# Engineering an antibody Fv against a ChsH2 OB-fold protein

The starting design was an antibody Fv modelled against a ChsH2 C-terminal OB-fold domain-containing protein from Pseudomonadota.

Starting design: VH: QVQLQESGPGLVKPSETLSLTCTVSGYSISSGGVWGWIRQPPGKGLEWIGSIFSSGNTYYNPSLKTRVTISVDTSKNQFSLKLSSVTAADTAVYYCARMHPQFYVEGLKLDDETGIWGQGTMVTVSS VL: QSALTQPPSASGSPGQSVTISCTGTSSNVGYGNFVSWYQQHPGKAPKLMIYEVSKRPSGVPDRFSGSKSGNTASLTVSGLQAEDEADYYCSSLASMYQVVFGGGTKLTVL

Target: MKIIKRTDSHIRDTPGGMVLVATQAGGQPAQFPPIEFVHHDQPIEEIELGPTGSLYSFTVVHPGKDKPAYALAMVDFEPGVRAFGRLLFDGSPPAIESRVRVVPFALPDGTPDYAFQEQ

Predicted starting complex, target first:
Amino acid sequence: MKIIKRTDSHIRDTPGGMVLVATQAGGQPAQFPPIEFVHHDQPIEEIELGPTGSLYSFTVVHPGKDKPAYALAMVDFEPGVRAFGRLLFDGSPPAIESRVRVVPFALPDGTPDYAFQEQ
Amino acid sequence: QVQLQESGPGLVKPSETLSLTCTVSGYSISSGGVWGWIRQPPGKGLEWIGSIFSSGNTYYNPSLKTRVTISVDTSKNQFSLKLSSVTAADTAVYYCARMHPQFYVEGLKLDDETGIWGQGTMVTVSS
Amino acid sequence: QSALTQPPSASGSPGQSVTISCTGTSSNVGYGNFVSWYQQHPGKAPKLMIYEVSKRPSGVPDRFSGSKSGNTASLTVSGLQAEDEADYYCSSLASMYQVVFGGGTKLTVL
Repeated sequence: MKIIKRTDSHIRDTPGGMVLVATQAGGQPAQFPPIEFVHHDQPIEEIELGPTGSLYSFTVVHPGKDKPAYALAMVDFEPGVRAFGRLLFDGSPPAIESRVRVVPFALPDGTPDYAFQEQ
Repeated sequence: QVQLQESGPGLVKPSETLSLTCTVSGYSISSGGVWGWIRQPPGKGLEWIGSIFSSGNTYYNPSLKTRVTISVDTSKNQFSLKLSSVTAADTAVYYCARMHPQFYVEGLKLDDETGIWGQGTMVTVSS
Repeated sequence: QSALTQPPSASGSPGQSVTISCTGTSSNVGYGNFVSWYQQHPGKAPKLMIYEVSKRPSGVPDRFSGSKSGNTASLTVSGLQAEDEADYYCSSLASMYQVVFGGGTKLTVL
């Protein structure tokens, strides 16, 4: 078996906006992050999540002295896939069940990633 | 103070490859960021060509994607543009830039050090 | 053709205000808060004036302001001064990491 690692296989550009990519294998529930490989005989299907989803929950992380607080959220997408990621907002956090959108977010080393932002 | 400087031939023959290098000083590309190429034909507007993340990930203008390669060399603190099969329509001033992030970049504080462009270099495509 | 539509020109007298529009679609200007404005004097590189719709980089005077409603962003320059005479370009995130520009607006100070 060969493992193929991609830095951006979990995000995708579409005409409707940025989406996440979930995978579904062998009749199992779709999952995010995507599976990069499976048994070579088992087909894998890609399922796009977004560009918007519903805020399920969030928490604010306080990493300690001299480090800024940040928020993490769980977001529900059709078809029933939940994704975990940074939540970005100005001022007050958005209400639970409100709509959020997938937005570009880069890691400190310049690697492309994603976050959620109040719509 | 971050400075960007374009270098490369100012004259390129049709069907050949336009090749430009941007040298970055005052900031290490390996520290992160998004690095872009933008062009402006004489008397015309700005056109984004593409961007490269410090990690090597690239994103290109769909209208140019088949002809464009952008690369980064962190050891030389440079990034480069190659545009193949040029025609007269590719005549323009070419800018390199430390892109203003039109998306959130973790750890990047937007200030006078982001959104900085080089002075530009004119490239003419002519036989 | 530019992905974002700007008026080709705008003008005002010293001390007045002028507003330049930038119209796109729900997949760019209407998508999030990723609109910027650049000022370009003749023969010079563009300078960032507004980012994230309405924020100003350090050193940009507060007489430059930005806003957005739906798929249209606006740059307002109040208290016009002679040095504000330049070309102005809006820019937006079009999709994941892609960037689009407006066609530019030549601002004349009368």

All structures and binding effects described here were predicted by computer, not measured in a laboratory. The prefixes H: and L: mark the binder's heavy and light chains, and unprefixed residues belong to the target. Numbering runs sequentially along each chain.

The Fv sat along a target strand, where H:Y104 and H:E106 of CDR-H3 formed backbone hydrogen bonds with A106, and H:E106 made a salt bridge with R86. CDR-H2 lay against G110 and P112. In CDR-L3, L:M96 rested on I11, R12, D13 and M18, and L:Y97 on P104 and P112, while L:Y31 of CDR-L1 reached G17 and R101.

## Trial 1: H:N57I/H:V105I

In the starting design, H:N57 touched P112 and H:V105 touched A106. With isoleucine at both positions, the Fv was predicted to bind better and became the current lead. H:I57 packed against D109 and G110, while H:I105 only grazed A106 and L107. The new packing may have helped, although neither mutation was tested alone.

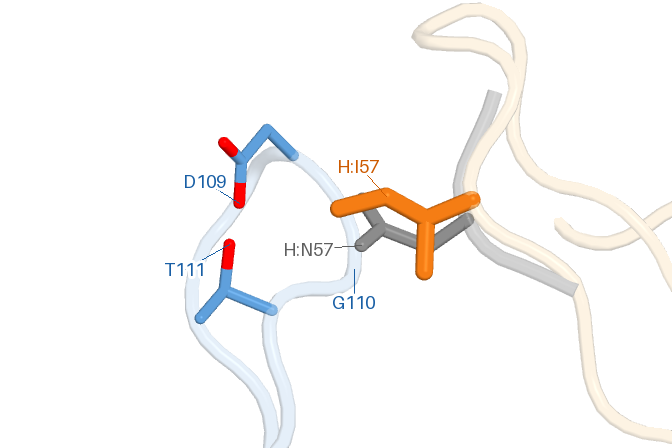
H:N57I near D109, G110 and T111, with the old side chain (gray) overlaid on the new pose, the new side chain orange and target residues blue. Here and below, any dashes link polar atoms that lie close in one sampled model; the text follows the consensus of the predictions, so the two can differ.

## Trial 2: H:F53I/L:Y31F/L:Y97N

H:F53 lay against D109 and G110. Both tyrosines touched P104 and hydrogen-bonded to the target backbone, L:Y31 at M18 and V102, and L:Y97 at F105 and D113. This variant was predicted to bind far worse and was dropped. No reliable pose emerged, but removing two aromatic rings and a hydroxyl plausibly cost too much contact.

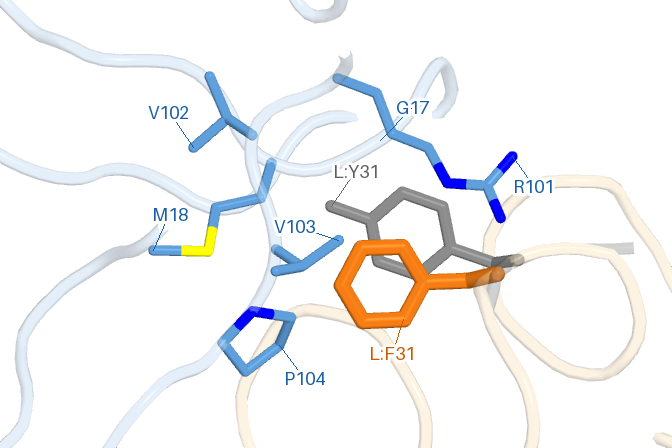
L:Y31F overlaid on the earlier pose, with G17, M18 and R101 through P104.

## Trial 3: H:S55N

Asparagine replaced a serine that touched D109 and hydrogen-bonded to its backbone. Predicted binding was about the same, so the current lead stayed. H:N55 merely brushed T111 and P112, but neighboring H:S54 took over the bond to D109, which may have offset the loss.

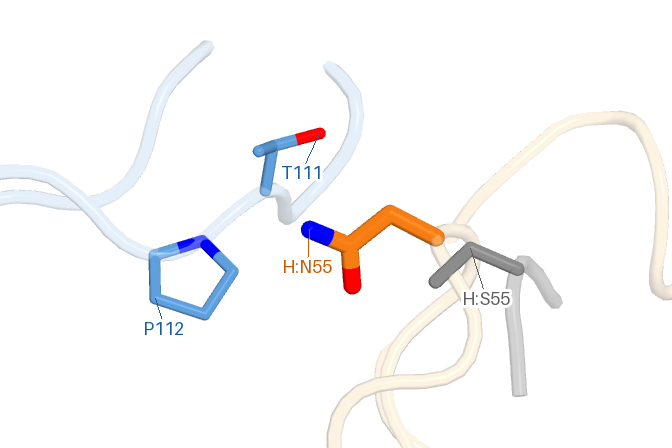
H:S55N near T111 and P112, with the old binder overlaid on the new pose.

## Trial 4: H:M99E/H:E113D/L:Y97F

Neither H:M99 nor H:E113 had a lasting target contact, whereas L:Y97 touched P104 and P112 and hydrogen-bonded to the backbone of F105 and D113. The combination was predicted to bind better, and all three mutations were carried forward.

L:F97 gave up the hydrogen bonds and nestled against P104, F105, A106 and P112, a largely nonpolar patch that may suit a ring without a hydroxyl. H:E99 and H:D113 made no steady target contact, but could have contributed through the shape of CDR-H3.

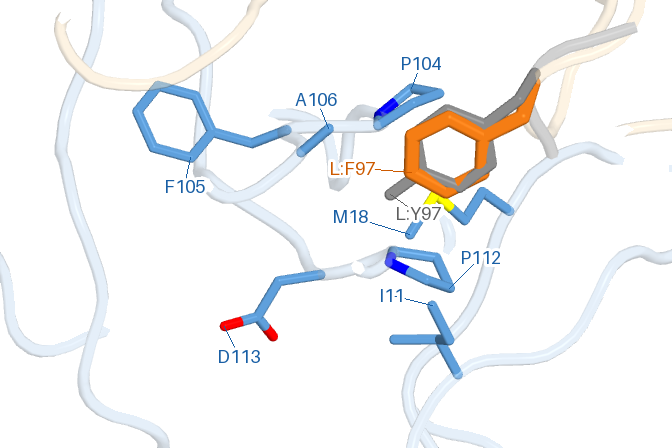
L:Y97F among I11, M18, P104, F105, A106, P112 and D113.

## Trial 5: H:F53S/H:S55N/L:Y31W

H:F53 covered D109 and G110, and H:S55 bonded to the D109 backbone. L:Y31 touched R101, V103 and P104 and bonded to the V102 backbone. The variant was predicted to bind about as well as the current lead and was not kept.

H:S53 gained a hydrogen bond to the D109 backbone, H:N55 touched D109, and L:W31 retained V103 and P104. Elsewhere, H:I105 settled onto A106, while H:I57 lost D109 and H:Y59 lost P112. Gains and losses apparently balanced.

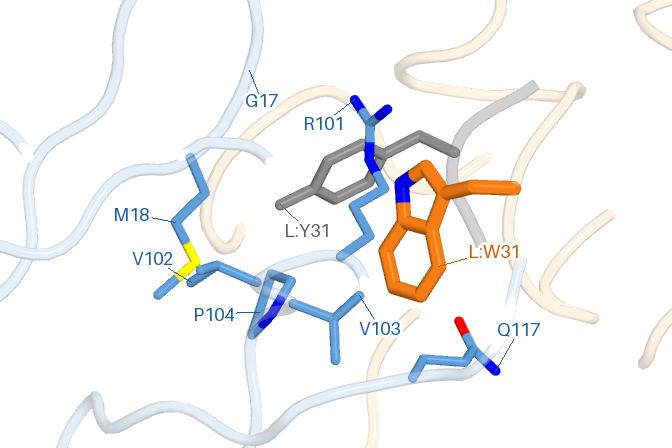
L:Y31W beside G17, M18, R101 through P104, and Q117.

## Trial 6: H:S55F

Phenylalanine took the place of the serine bonded to the D109 backbone. The Fv was predicted to bind far worse, and serine was retained. The ring reached P108 and D109, but the pose shifted, separating H:I57 from D109, L:M96 from R12 and L:F97 from F105. Accommodating bulk at this target loop probably disturbed packing across the interface.

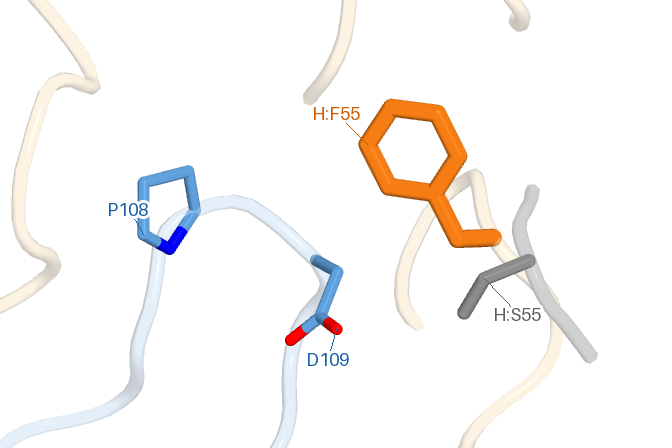
H:S55F beside P108 and D109.

## Trial 7: H:S55L/H:Y104R/L:M96L

H:S55 bonded to D109, H:Y104 rested on L88 and F105 with hydrogen bonds to A106 and Q117, and L:M96 contacted I11, R12, D13 and M18. Predicted to bind far worse, the triple mutant was set aside. It had no dependable pose. Placing a charge against nonpolar L88 and F105 was one possible cause, though either leucine could also have hurt.

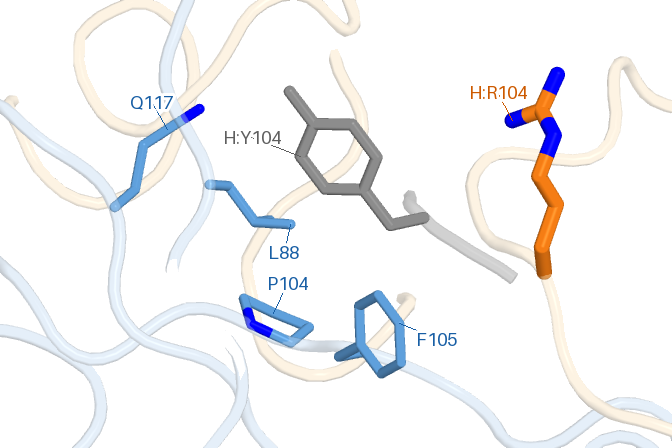
H:Y104R overlaid on the earlier pose, with L88, P104, F105 and Q117.

## Trial 8: L:M96D

The methionine lying across I11, R12, D13 and M18 became aspartate. This single mutant was predicted to bind far worse and was discarded. It could not be placed on the target with confidence. A short, charged side chain probably failed to replace methionine's nonpolar packing and may have repelled D13.

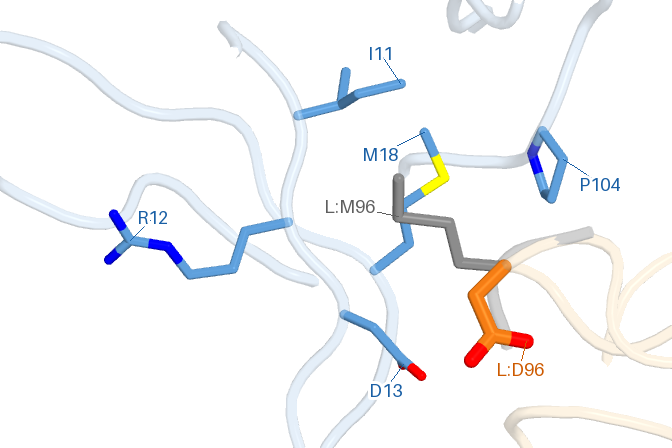
L:M96D overlaid on the earlier pose, with I11, R12, D13, M18 and P104.

## Trial 9: H:S55N/H:Y59F

H:S55 and H:Y59 hydrogen-bonded to the backbone of D109 and G110, respectively, and the tyrosine also touched P112. The pair was predicted to bind worse, leaving the current lead unchanged.

H:N55 preserved its bond, but H:F59 kept only the P112 contact. H:I57 lost D109 and T111, despite added packing elsewhere on P104 and A106. Since H:S55N had been neutral in an earlier lead, the missing tyrosine hydroxyl was the likelier cause.

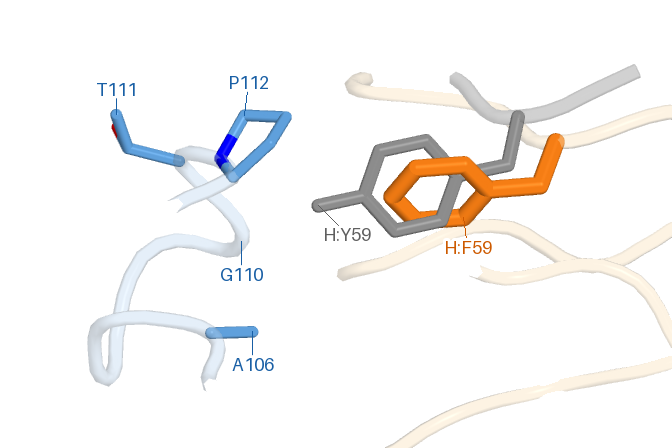
H:Y59F near A106, G110, T111 and P112.

## Trial 10: H:I57R/L:F97Y

H:I57 lay along D109, G110 and T111, and L:F97 covered P104, F105, A106 and P112. With arginine introduced and tyrosine restored, the Fv was predicted to bind far worse, so neither was kept.

H:R57 touched T111 and P112 and bonded to the G110 backbone. L:Y97 bonded to the D113 backbone but packed only against P104 and P112. H:Y59 also lost P112, and L:M96 lost R12. The new hydrogen bonds seemingly could not repay the lost packing.

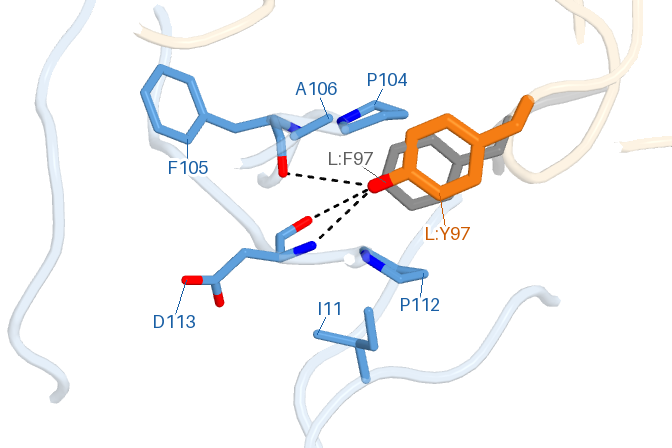
L:F97Y among I11, P104, F105, A106, P112 and D113.

## Trial 11: H:S55W

Tryptophan was substituted for the serine that bonded to D109. The result was predicted to bind far worse and was rejected. No trustworthy pose was found, but together with trial 6, the outcome suggested too little room here for an aromatic ring.

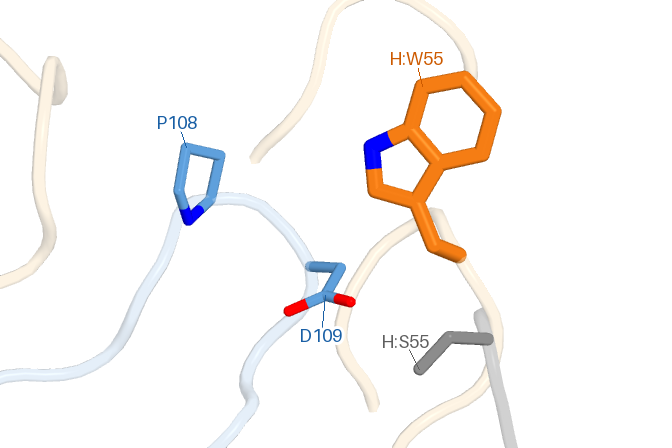
H:S55W with P108 and D109.

## Trial 12: L:F97V

The phenylalanine against P104, F105, A106 and P112 became valine. This variant was predicted to bind worse, and the current lead stood. L:V97 made no persistent target contact, and L:M96 lost R12. Valine was probably too short to reach the patch, so nonpolar character alone did not suffice.

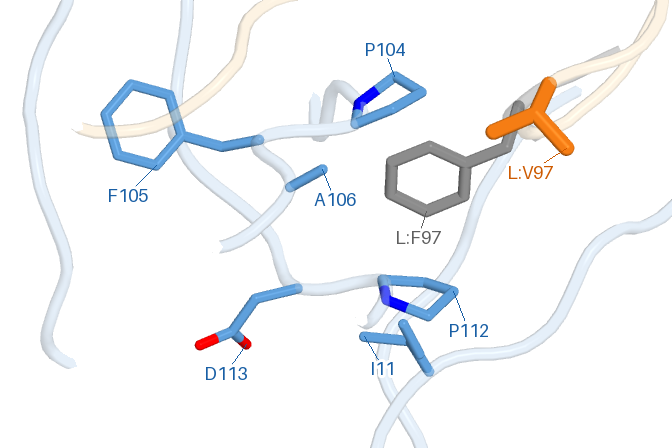
L:F97V with I11, P104, F105, A106, P112 and D113.

## Trial 13: H:I57R/L:M96F/L:F97Y

H:I57 touched D109 through T111, L:M96 touched I11 through D13 and M18, and L:F97 touched P104 through A106 and P112. Replacing all three gave an Fv predicted to bind far worse, which was dropped.

H:R57 bonded to the G110 backbone and touched G110 and T111. L:F96 made only a hydrogen bond from its backbone to D13, L:Y97 had no steady contact, and L:S95 lost its bond to D13. This loosening of CDR-L3 likely explained the decline.

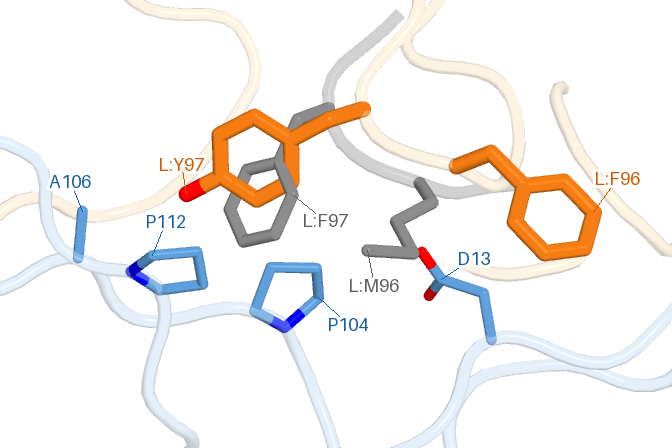
L:M96F/L:F97Y near D13, P104, A106 and P112, with the old binder overlaid on the new pose.

## Trial 14: H:I105L/L:N33H/L:F97V

H:I105 skimmed A106, L107 and P108, L:N33 lightly touched D90 and Q117, and L:F97 occupied its nonpolar patch. The variant was predicted to bind far worse and was not retained. Its pose was too uncertain for contacts to explain why. L:F97V alone had cost less, suggesting that one or both of the other mutations added to the penalty.

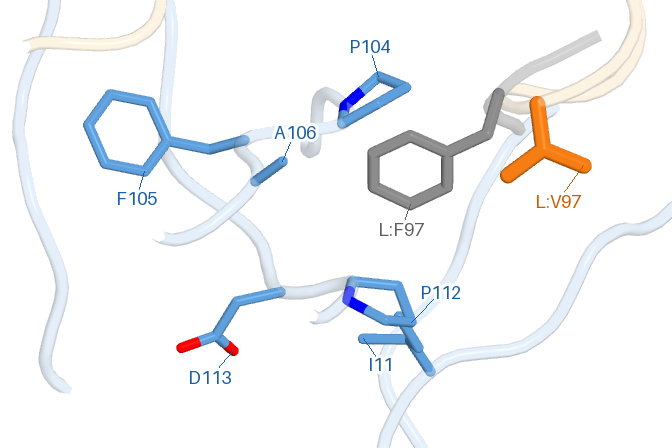
L:F97V overlaid on the earlier pose, with I11, P104 through A106, P112 and D113.

## Trial 15: L:V29I

Isoleucine replaced a CDR-L1 valine that had no steady contact with the target. The mutant was predicted to bind better and became the current lead. L:I29 had no such contact either, so direct contacts did not explain the gain. The extra carbon may have improved packing beneath the loop.

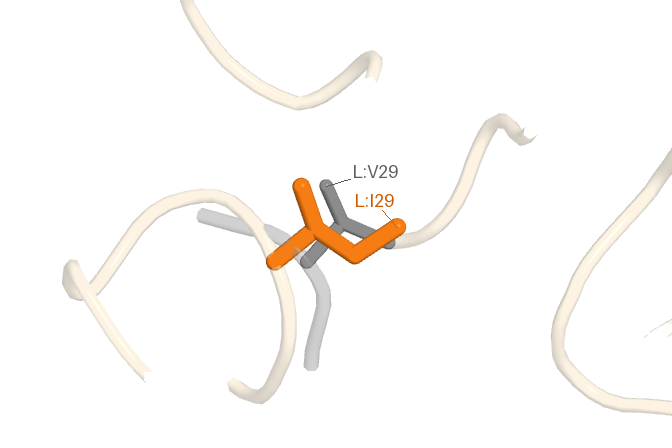
L:V29I, with no target residue close enough to be drawn.

## Trial 16: H:Y59E/H:Y104L/L:Y31S

H:Y59 engaged G110 and P112, H:Y104 engaged L88, F105 and A106, and L:Y31 rested on G17 and R101. Without these tyrosines, the Fv was predicted to bind far worse, and the current lead remained. The variant adopted a different pose, in which H:E59 grazed M74, H:L104 had no stable contact and L:S31 hydrogen-bonded to Q31. Collectively, the tyrosines probably helped hold the original orientation.

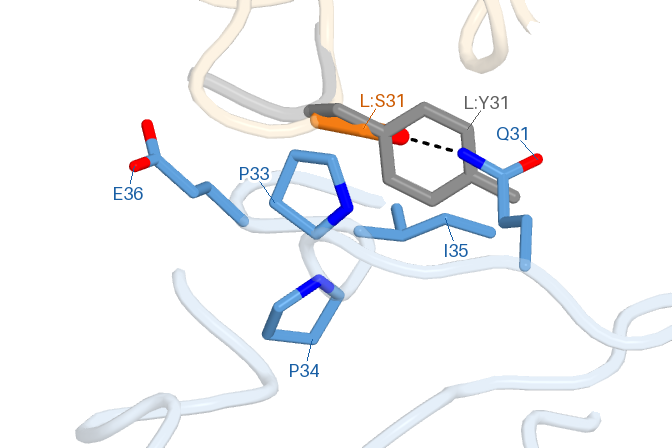
L:Y31S near Q31 and P33 through E36, with the old binder overlaid on the new pose.

## Trial 17: H:I57F/L:Y31D/L:G32P

H:I57 lay against D109 through T111, L:Y31 touched G17 and R101, and L:G32 just reached Q117. This combination was predicted to bind far worse and was discarded. H:F57 contacted G110 through P112 and L:P32 pressed against Q117, while L:D31 made no lasting contact. Losing the tyrosine's packing may have mattered, as may the larger phenylalanine or proline's constraint on the loop.

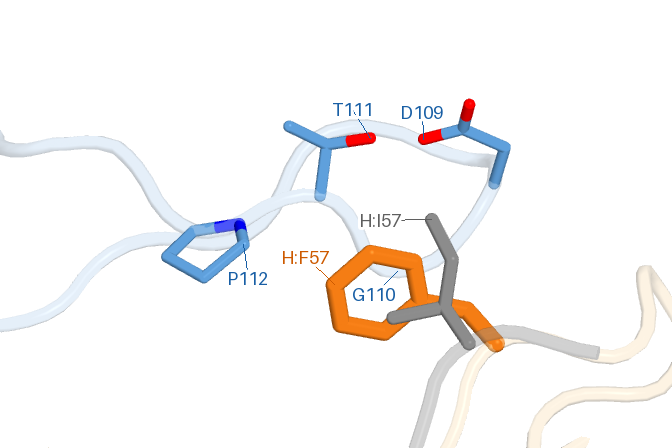
H:I57F beside D109, G110, T111 and P112.

## What this target wants from a binder

The best design came from trial 15 and carried H:N57I/H:M99E/H:V105I/H:E113D/L:V29I/L:Y97F. It was predicted to bind far better than the starting design, with a confidently modelled interface.

Final design: VH: QVQLQESGPGLVKPSETLSLTCTVSGYSISSGGVWGWIRQPPGKGLEWIGSIFSSGITYYNPSLKTRVTISVDTSKNQFSLKLSSVTAADTAVYYCAREHPQFYIEGLKLDDDTGIWGQGTMVTVSS VL: QSALTQPPSASGSPGQSVTISCTGTSSNIGYGNFVSWYQQHPGKAPKLMIYEVSKRPSGVPDRFSGSKSGNTASLTVSGLQAEDEADYYCSSLASMFQVVFGGGTKLTVL

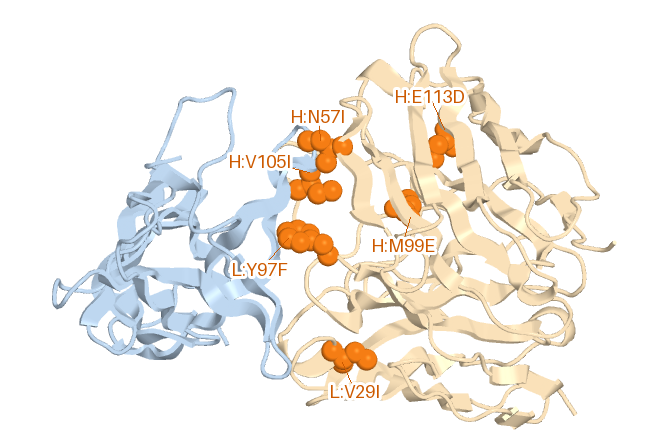
The final complex, with the target pale blue, the binder pale orange and side chains that differ from the start as orange spheres.

The predictions favored nonpolar side chains of suitable reach in CDR-L3: methionine at L:96 against I11 through D13 and M18, and phenylalanine at L:97 against P104, F105 and P112. Along D109 through P112, they favored a small polar residue at H:55, isoleucine at H:57 and tyrosine at H:59, although the evidence for the last two came from combined mutations. Isoleucine at L:29 was preferred to valine despite making no steady target contact.

The best design also kept L:Y31 against G17 and R101, H:Y104 against L88 and F105, and the backbone pairing of CDR-H3 with A106. The H:E106 salt bridge to R86 and the L:S95 bond to D13 persisted, but neither position was mutated.

The predictions argued most directly against aromatic bulk at H:55, aspartate at L:96 and valine at L:97. Less directly, they disfavored arginine at H:57 and loss of the rings at H:104 and L:31. Overall, they favored preserving close nonpolar packing over trading it for new hydrogen bonds.